Designing a nanobody against UPF0215 protein A3K78_06860

The target is UPF0215 protein A3K78_06860 from Candidatus Bathyarchaeota, or possibly one domain of it.

Target sequence: MSLLSLVGVEDGSFEAFKPGQSTLLCAVLMIGDRVETLRLGRITVDGRDAMDVLLSMLVNTRCDAVILGGVSFAGFNVVDPHRLSDELGVPVIVSSGDRPDSASVLNALKTHFSDWEDRWTPIARLGDVYSVTTKTGSPPVFFEVVKESKAWAESVLRSSSSLTRIPEPVRVAGIVARGLTRSA

The binder is a 124-residue nanobody, numbered sequentially rather than by an antibody convention.

Starting design: EVQLVESGGGLVRAGGSLRLSCAASLRSSDLRINAMGWFRQDPGKEREFVAAINWSDGSTSYPDSVKGRFTISKDNARNAVYLQMNNLKPEDTAVYYCAVKVRKGNSKLATSYWGQGTQVTVSS

Backbone model:
Amino acid sequence: MSLLSLVGVEDGSFEAFKPGQSTLLCAVLMIGDRVETLRLGRITVDGRDAMDVLLSMLVNTRCDAVILGGVSFAGFNVVDPHRLSDELGVPVIVSSGDRPDSASVLNALKTHFSDWEDRWTPIARLGDVYSVTTKTGSPPVFFEVVKESKAWAESVLRSSSSLTRIPEPVRVAGIVARGLTRSA
Amino acid sequence: EVQLVESGGGLVRAGGSLRLSCAASLRSSDLRINAMGWFRQDPGKEREFVAAINWSDGSTSYPDSVKGRFTISKDNARNAVYLQMNNLKPEDTAVYYCAVKVRKGNSKLATSYWGQGTQVTVSS
């Protein structure tokens, strides 16, 4: 398999119960095991700005695919994988370590957000949740994929996992984002 | 899924102290407490944040209105949080609500649950 250029996206740490705070969004471009580019943006916890911030961070980035560490960043600040794929012209894989629980997410949105429907719509548009074992002896990774097949996404997830079951671009993005936002 | 039991409210004179307690009962072994805290509310007003404690590292947060007078602490074994309120003022009179943020497994998303509230009344 030829080396793919992959963007991994994750968010930083934030305090519970503190409305209006910000945290970081991190995008890491990797080719194989080599980090090529790192981009940072500030997003609002439970805000509506993660989608636009991510697009701004990636405006001149060429890659073969984007792998998101879930669709909810900084709480319920949602990134729309279909819009992201359309704007960037590449497939988007949404990955998570646990099977998504859409019913619980919908219930939480309805309970806590007057604009819950706007936040829910991108989540509701995602198709089937698949699973793949990326590292022998580890639990599977769960994923959805936009603008490519299940089989293609499985291949990408397997080939981009190295030290853990988590795809390296997502793992590295998480380390950077959380490392920079951990309070002293 | 989650039940909160609050106690410790009451009537106290200005300058006095009260200790509020709140215990969380988690109905499933894969639920994890992310944080617990206290809010307060007077009739006709919005709920005001009072204190929070992060479950993983024990870090605490307070608004200026109570900083130095109120202390939040936790008991991991009992899934409980406590609010020690010292040097109470008539302005501290409110219904105090316990809150918990709970996540399932390794989920990044946490759901908030609220107690039924306990009345604190500070007389001059």

The site on the target includes loops bearing Phe17, Phe76 and Asp98, the acidic strand residues Glu10 and Asp11, and a helical stretch from Ser104 to His112. Every structure here, and every gain, loss or tie, is a computational estimate rather than a measurement. Each round edits the best design so far and is compared with it.

1. A35Y changes a CDR1 alanine that rests against the target's Phe17. Would the variant be predicted to bind better or worse than the starting design? Result: far worse. No reliable bound structure emerges. Phe17 is already surrounded by binder side chains, so a tyrosine probably takes up room that the target's ring needs.

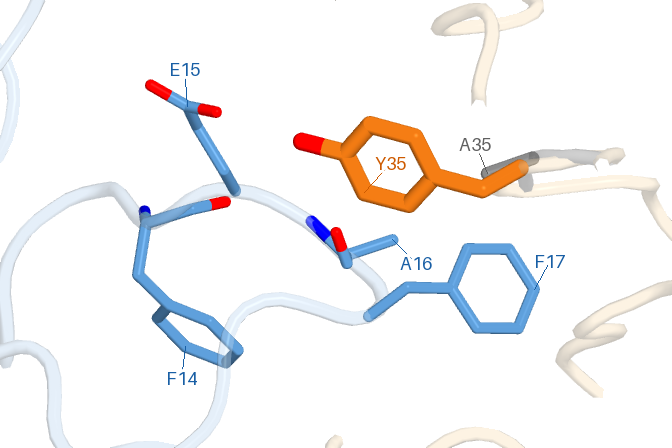
A35Y overlaid on the earlier pose near the target's Phe14 to Phe17, with the old side chain gray, the new one orange and target residues blue. Throughout, dashed lines are the polar contacts of just the one model drawn; some don't hold up in repeat predictions, and the text doesn't count them.

2. G37L replaces a CDR1 glycine that grazes the target's Phe17. K108E replaces a CDR3 lysine that forms salt bridges with the target's Glu10 and Asp11 and hydrogen bonds to its Gly69 and Ser72 backbone. Does the pair weaken or strengthen predicted binding? Result: it weakens it greatly, leaving no trustworthy pose. Glutamate would face like charges, and leucine may crowd Phe17. Either could be responsible.

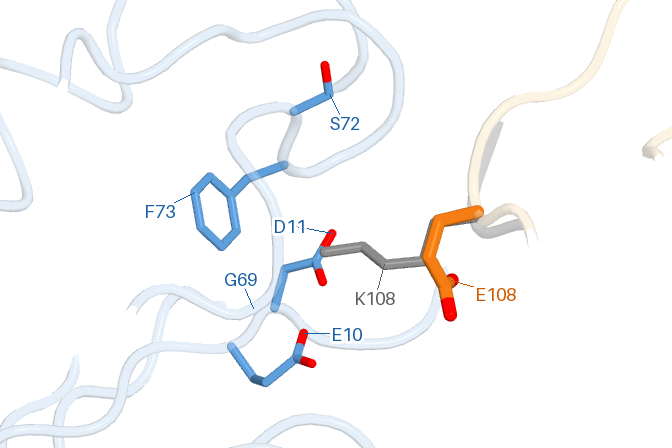
K108E overlaid on the earlier pose, among the target's Glu10, Asp11, Gly69, Ser72 and Phe73.

3. S112Q lengthens a CDR3 serine that only brushes the target's Phe17 and His112. Would it hurt binding? Result: no, it is predicted to help, and S112Q is carried forward. Glutamine now lies against Phe17, although the binder's Lys101 loses touch with the target's Ala16. The longer side chain probably spans a gap that serine leaves open.

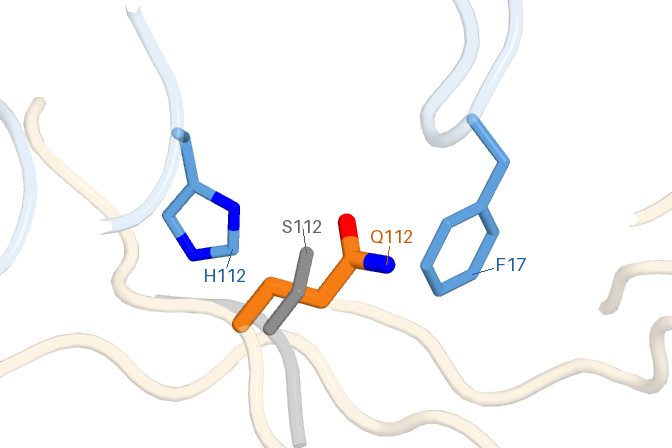
S112Q beside the target's Phe17 and His112.

4. G37V alters the glycine at the edge of the target's Phe17, and N106I replaces a CDR3 asparagine with a backbone hydrogen bond to the target's Asp98. Is the pair expected to enhance affinity, reduce it or leave it alone? Result: it sharply reduces predicted affinity. The variant finds no convincing placement. Valine may obstruct Phe17, or branched isoleucine may distort the loop, and this round cannot separate the two.

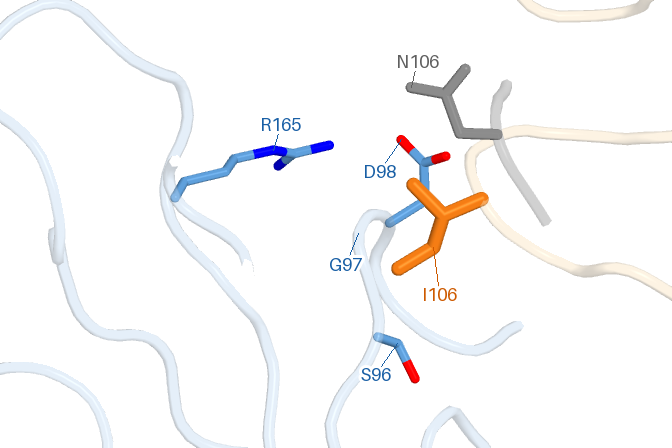
N106I overlaid on the earlier pose, near the target's Ser96, Gly97, Asp98 and Arg165.

5. K101L replaces a CDR3 lysine lying against the target's Phe17, while K104R replaces one that forms a salt bridge with the target's Asp101. Is modelled binding worse or better? Result: neither; it is about the same, and the pair is not kept. Leucine contacts both Ala16 and Phe17, but arginine only skims the target's Asp98 and Asp101. A gain in packing may offset the lost salt bridge.

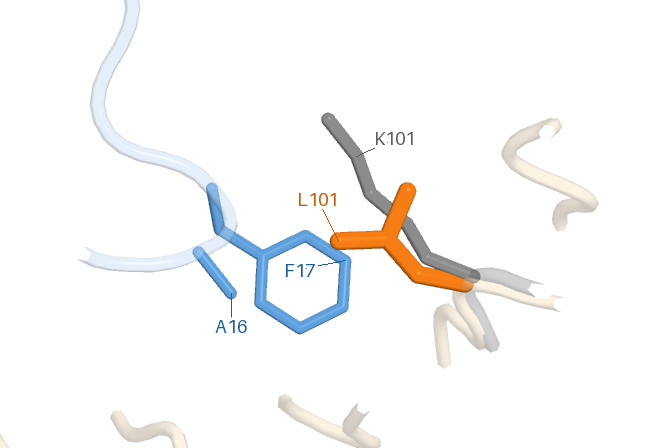
K101L beside the target's Ala16 and Phe17.

6. S61D replaces a CDR2 serine that hydrogen bonds to the target's Glu15, and K101V shortens the lysine against its Phe17. Is it true or false that this variant is predicted to bind less tightly? Result: true, much less tightly, with no dependable pose. Aspartate could be repelled by Glu15, and valine may lack the reach of lysine or leucine.

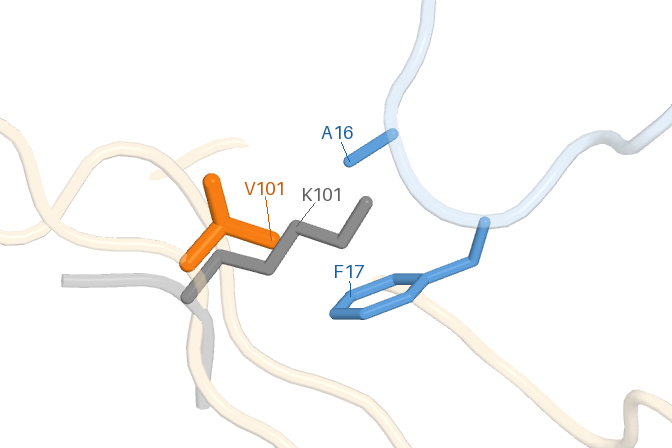
K101V near the target's Ala16 and Phe17.

7. S29P changes a CDR1 serine with no lasting target contact, and Q112A trims the glutamine resting on the target's Phe17. Should this variant bind better or worse? Result: worse, by prediction. Proline stays clear of the target, while alanine loses Phe17 and just grazes the target's His112. This fits a need for length at binder position 112, though proline could also affect CDR1's shape.

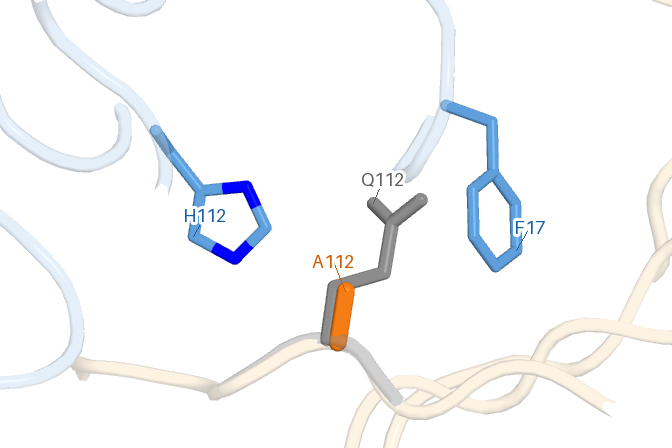
Q112A near the target's Phe17 and His112.

8. N106H replaces the asparagine whose backbone hydrogen bonds with the target's Asp98. Does it weaken or strengthen computed binding? Result: neither; it holds about steady, and asparagine stays. Histidine preserves the bond and also leans on Asp98. A backbone bond can survive a change of side chain, and the added contact apparently earns little.

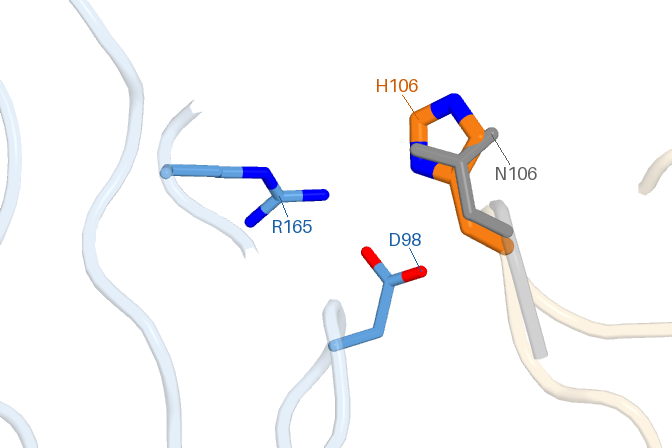
N106H near the target's Asp98 and Arg165.

9. A99I enlarges a CDR3 alanine touching the target's Phe17, and N106D puts a charge on the residue bonded to its Asp98. Would these edits hurt binding? Result: yes, they are predicted to. Isoleucine still meets Phe17. Aspartate keeps the backbone bond and gains a salt bridge with the target's Arg165, but sits close to the similarly charged Asp98. Repulsion there, or crowding by isoleucine, may outweigh the new bridge.

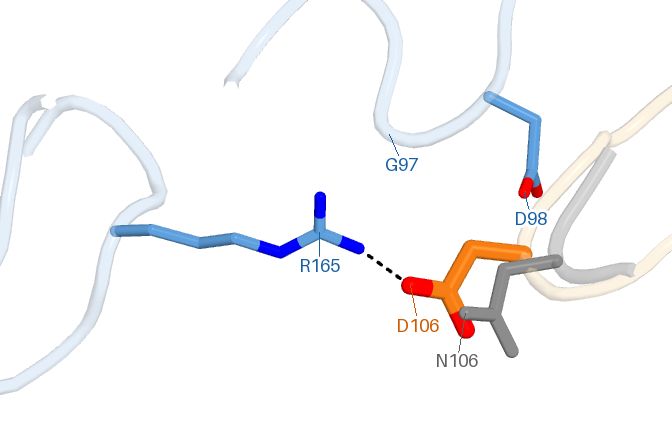
N106D among the target's Gly97, Asp98 and Arg165.

10. G105A changes a CDR3 glycine that lightly touches the target's Asp98. L109V shortens a CDR3 leucine nestled against the target's Ser72, Phe76 and Val105. Would you class the pair as enhancing, reducing or neutral for predicted affinity? Result: strongly reducing, and no credible complex is found. Valine may underfill the largely hydrophobic patch, or the loop may need the backbone freedom of glycine.

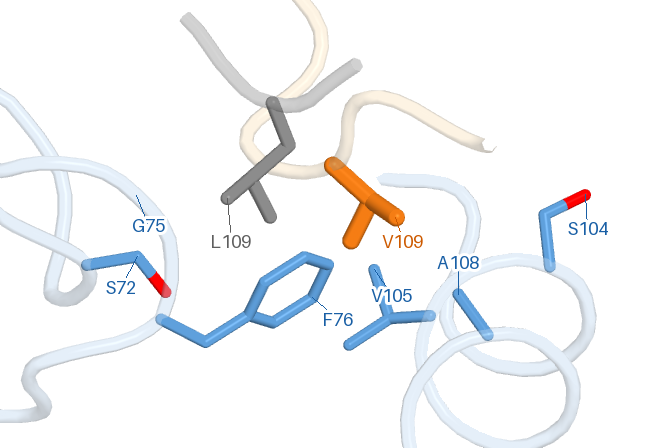
L109V overlaid on the earlier pose, near the target's Ser72, Gly75, Phe76, Val105 and Ala108.

11. S61H replaces the serine bonded to the target's Glu15, and S107V replaces a CDR3 serine with a backbone hydrogen bond to its Asp98. Is predicted binding worse or better? Result: better, and both edits are kept. Histidine lies along Glu15 and hydrogen bonds to the target's Ala16 backbone. Valine rests against Asp98, and the binder's Asn106 meets the target's Gly97. Meanwhile the binder's Lys104 loses its salt bridge to the target's Asp101, and Lys108 its bond to the target's Ser72. Closer packing plausibly repays these losses, though neither edit can be credited alone.

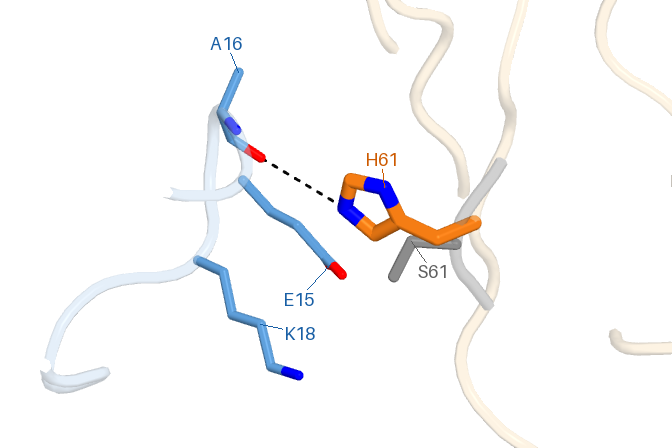
S61H beside the target's Glu15, Ala16 and Lys18.

12. K101L replaces the lysine against the target's Phe17, and T111L replaces a CDR3 threonine touching the target's Ala108. True or false: is weaker binding predicted? Result: false; the variant is predicted to bind more tightly, and both edits are kept. The binder's Leu101 covers Ala16 and Phe17, while Leu111 spreads across the target's Ser104, Val105 and Ala108. Both probably bury more nonpolar surface. Round 5's tie suggests that T111L matters, but K101L had a different partner and background there.

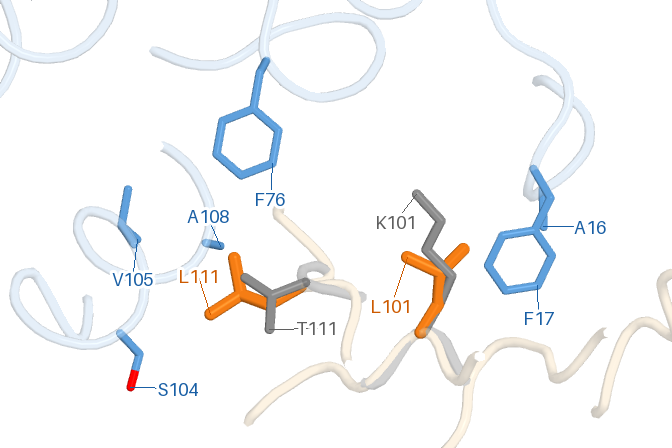
T111L and K101L with the target's Ala16, Phe17, Phe76, Ser104, Val105 and Ala108.

13. N54R changes a CDR2 asparagine without a steady target contact, and N106H replaces the asparagine now lying against the target's Gly97. Would the variant be expected to bind better or worse? Result: far worse, with no reliable pose. N106H was tolerated in round 8, so either the bulky, charged arginine is at fault or the edited loop no longer accommodates histidine.

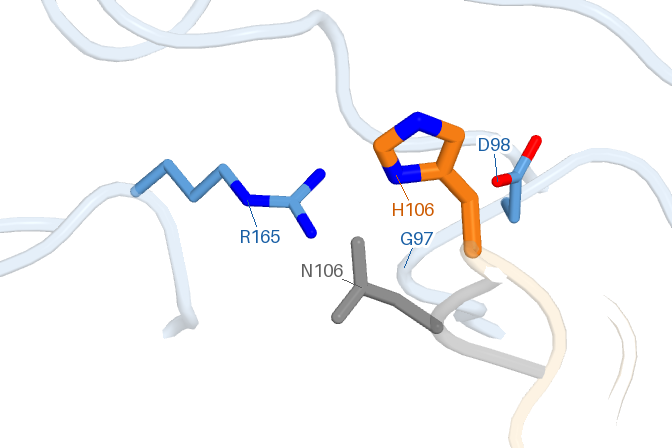
N106H overlaid on the earlier pose, near the target's Gly97, Asp98 and Arg165.

14. N54R, at that same CDR2 position, now comes with A110S, which changes a CDR3 alanine grazing the target's Phe76. Do they weaken or strengthen modelled binding? Result: they weaken it greatly, and the placement is uncertain. Arginine is common to this round and the previous one, which makes it a suspect, but the contacts do not explain why. A hydroxyl beside Phe76 could also be costly.

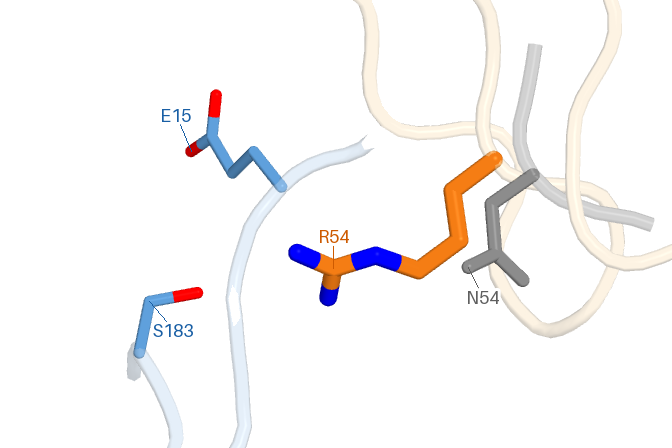
N54R with the target's Glu15 and Ser183.

15. R103K changes a CDR3 arginine that has no persistent target contact, and N106H replaces the asparagine against the target's Gly97. Would this hurt binding? Result: yes, it is predicted to hurt badly, and no well-defined complex forms. Since R103K is chemically mild, histidine may fit poorly in the edited loop. Still, Arg103 could support the loop in ways that target contacts do not reveal.

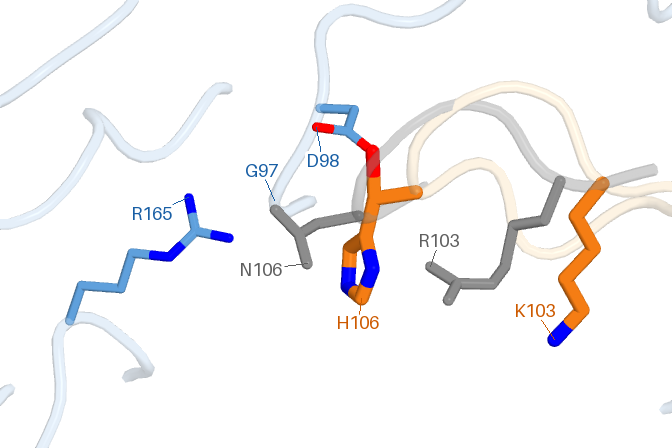
N106H and R103K near the target's Gly97, Asp98 and Arg165.

16. V107S restores serine in place of the valine against the target's Asp98. Q112E replaces the glutamine that now touches the target's Phe17 and His112 and makes a backbone hydrogen bond with the latter. Do these edits raise, lower or preserve predicted affinity? Result: they lower it. Serine hardly reaches Asp98. Glutamate still touches both rings but lacks the hydrogen bond, and the binder's Leu111 loses the target's Ala108. Looser packing or a partly buried charge could account for the drop.

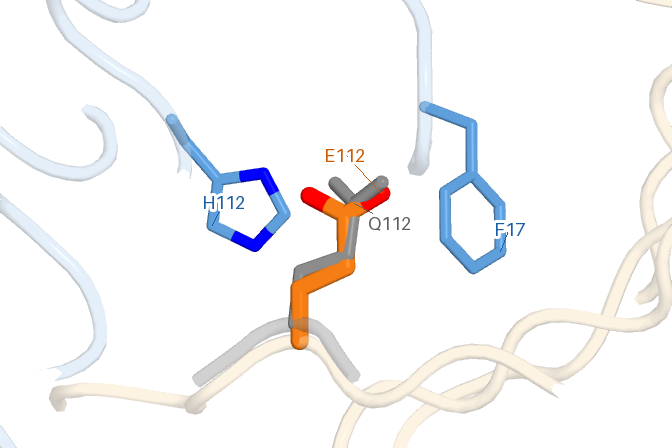
Q112E beside the target's Phe17 and His112.

17. G37Y and G105S replace the glycines that brush the target's Phe17 and Asp98, respectively. Is computed binding worse or better? Result: far worse, without a believable pose. Tyrosine probably competes with Phe17 for space, and serine may restrict the CDR3 backbone, as alanine may have in round 10.

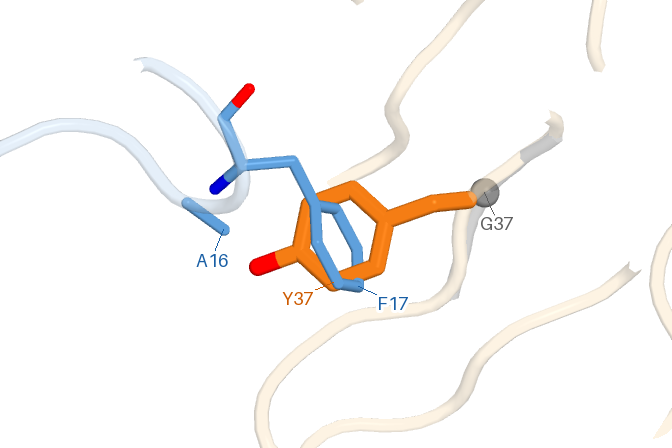
G37Y overlaid on the earlier pose, near the target's Ala16 and Phe17.

18. G37Y, at the glycine beside the target's Phe17, is paired with V107L, which lengthens the valine against its Asp98. Is it true that this variant should bind less tightly? Result: true; predicted binding is far weaker. Leucine still meets Asp98, but the pose shifts, and tyrosine contacts and hydrogen bonds to the target's His112. The binder's Phe39, Phe49 and Ala52 all lose Phe17. New contacts, from the binder's Asn34, Phe39 and Lys104 to the target's Ala16, Thr111 and Asp98 respectively, do not compensate. The likeliest reading is that tyrosine displaces Phe17 from its pocket.

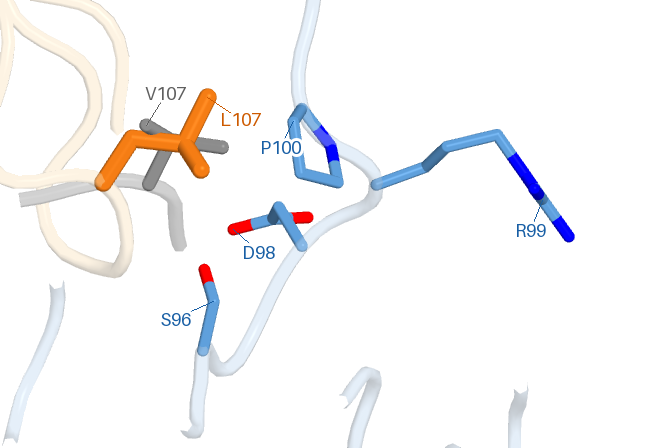
V107L near the target's Ser96, Asp98, Arg99 and Pro100.

The best design overall comes from round 12 and carries S61H, K101L, S107V, T111L and S112Q. It is predicted to bind far better than the start, although its modelled interface is only moderately confident and places the binder's Glu1 near the like-charged Asp101 of the target.

Final design: EVQLVESGGGLVRAGGSLRLSCAASLRSSDLRINAMGWFRQDPGKEREFVAAINWSDGSTHYPDSVKGRFTISKDNARNAVYLQMNNLKPEDTAVYYCAVLVRKGNVKLALQYWGQGTQVTVSS

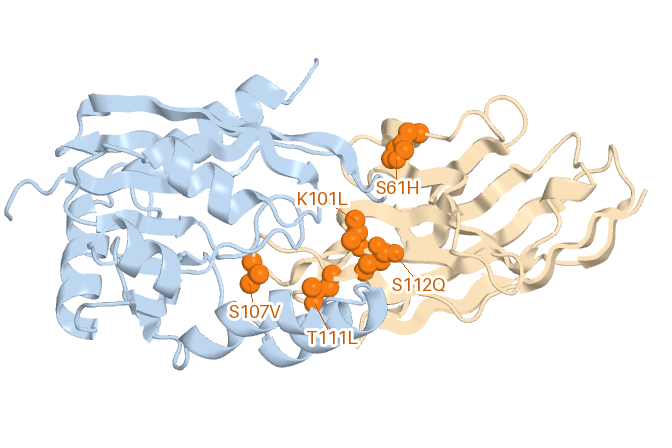
The whole final complex, with the target pale blue, the binder pale orange and the side chains that differ from the start as orange spheres.

What does this target want from a binder? The predictions favor a roomy hydrophobic pocket for its Phe17, lined by the binder's Phe39, Phe49, Ala52, Ala99, Leu101 and Gln112. They favor keeping Ala35, Gly37 and Ala99 small, since every variant enlarging one fares worse, though only A35Y is tested alone. Binder position 112 seems to suit a long, neutral, polar side chain that reaches both Phe17 and the target's His112.

Elsewhere, the favored binder offers the positive Lys108 to the target's Glu10 and Asp11, Leu109 to its Phe76 and Val105, and Leu111 to its helix. His61 lies along the target's Glu15 and Ala16, and Val107 against its Asp98. On weaker evidence from paired edits, the predictions favor retaining the binder's Asn54, Gly105 and Asn106, and avoiding acidic side chains at 61, 106 and 108, where they would face the target's own negative charges.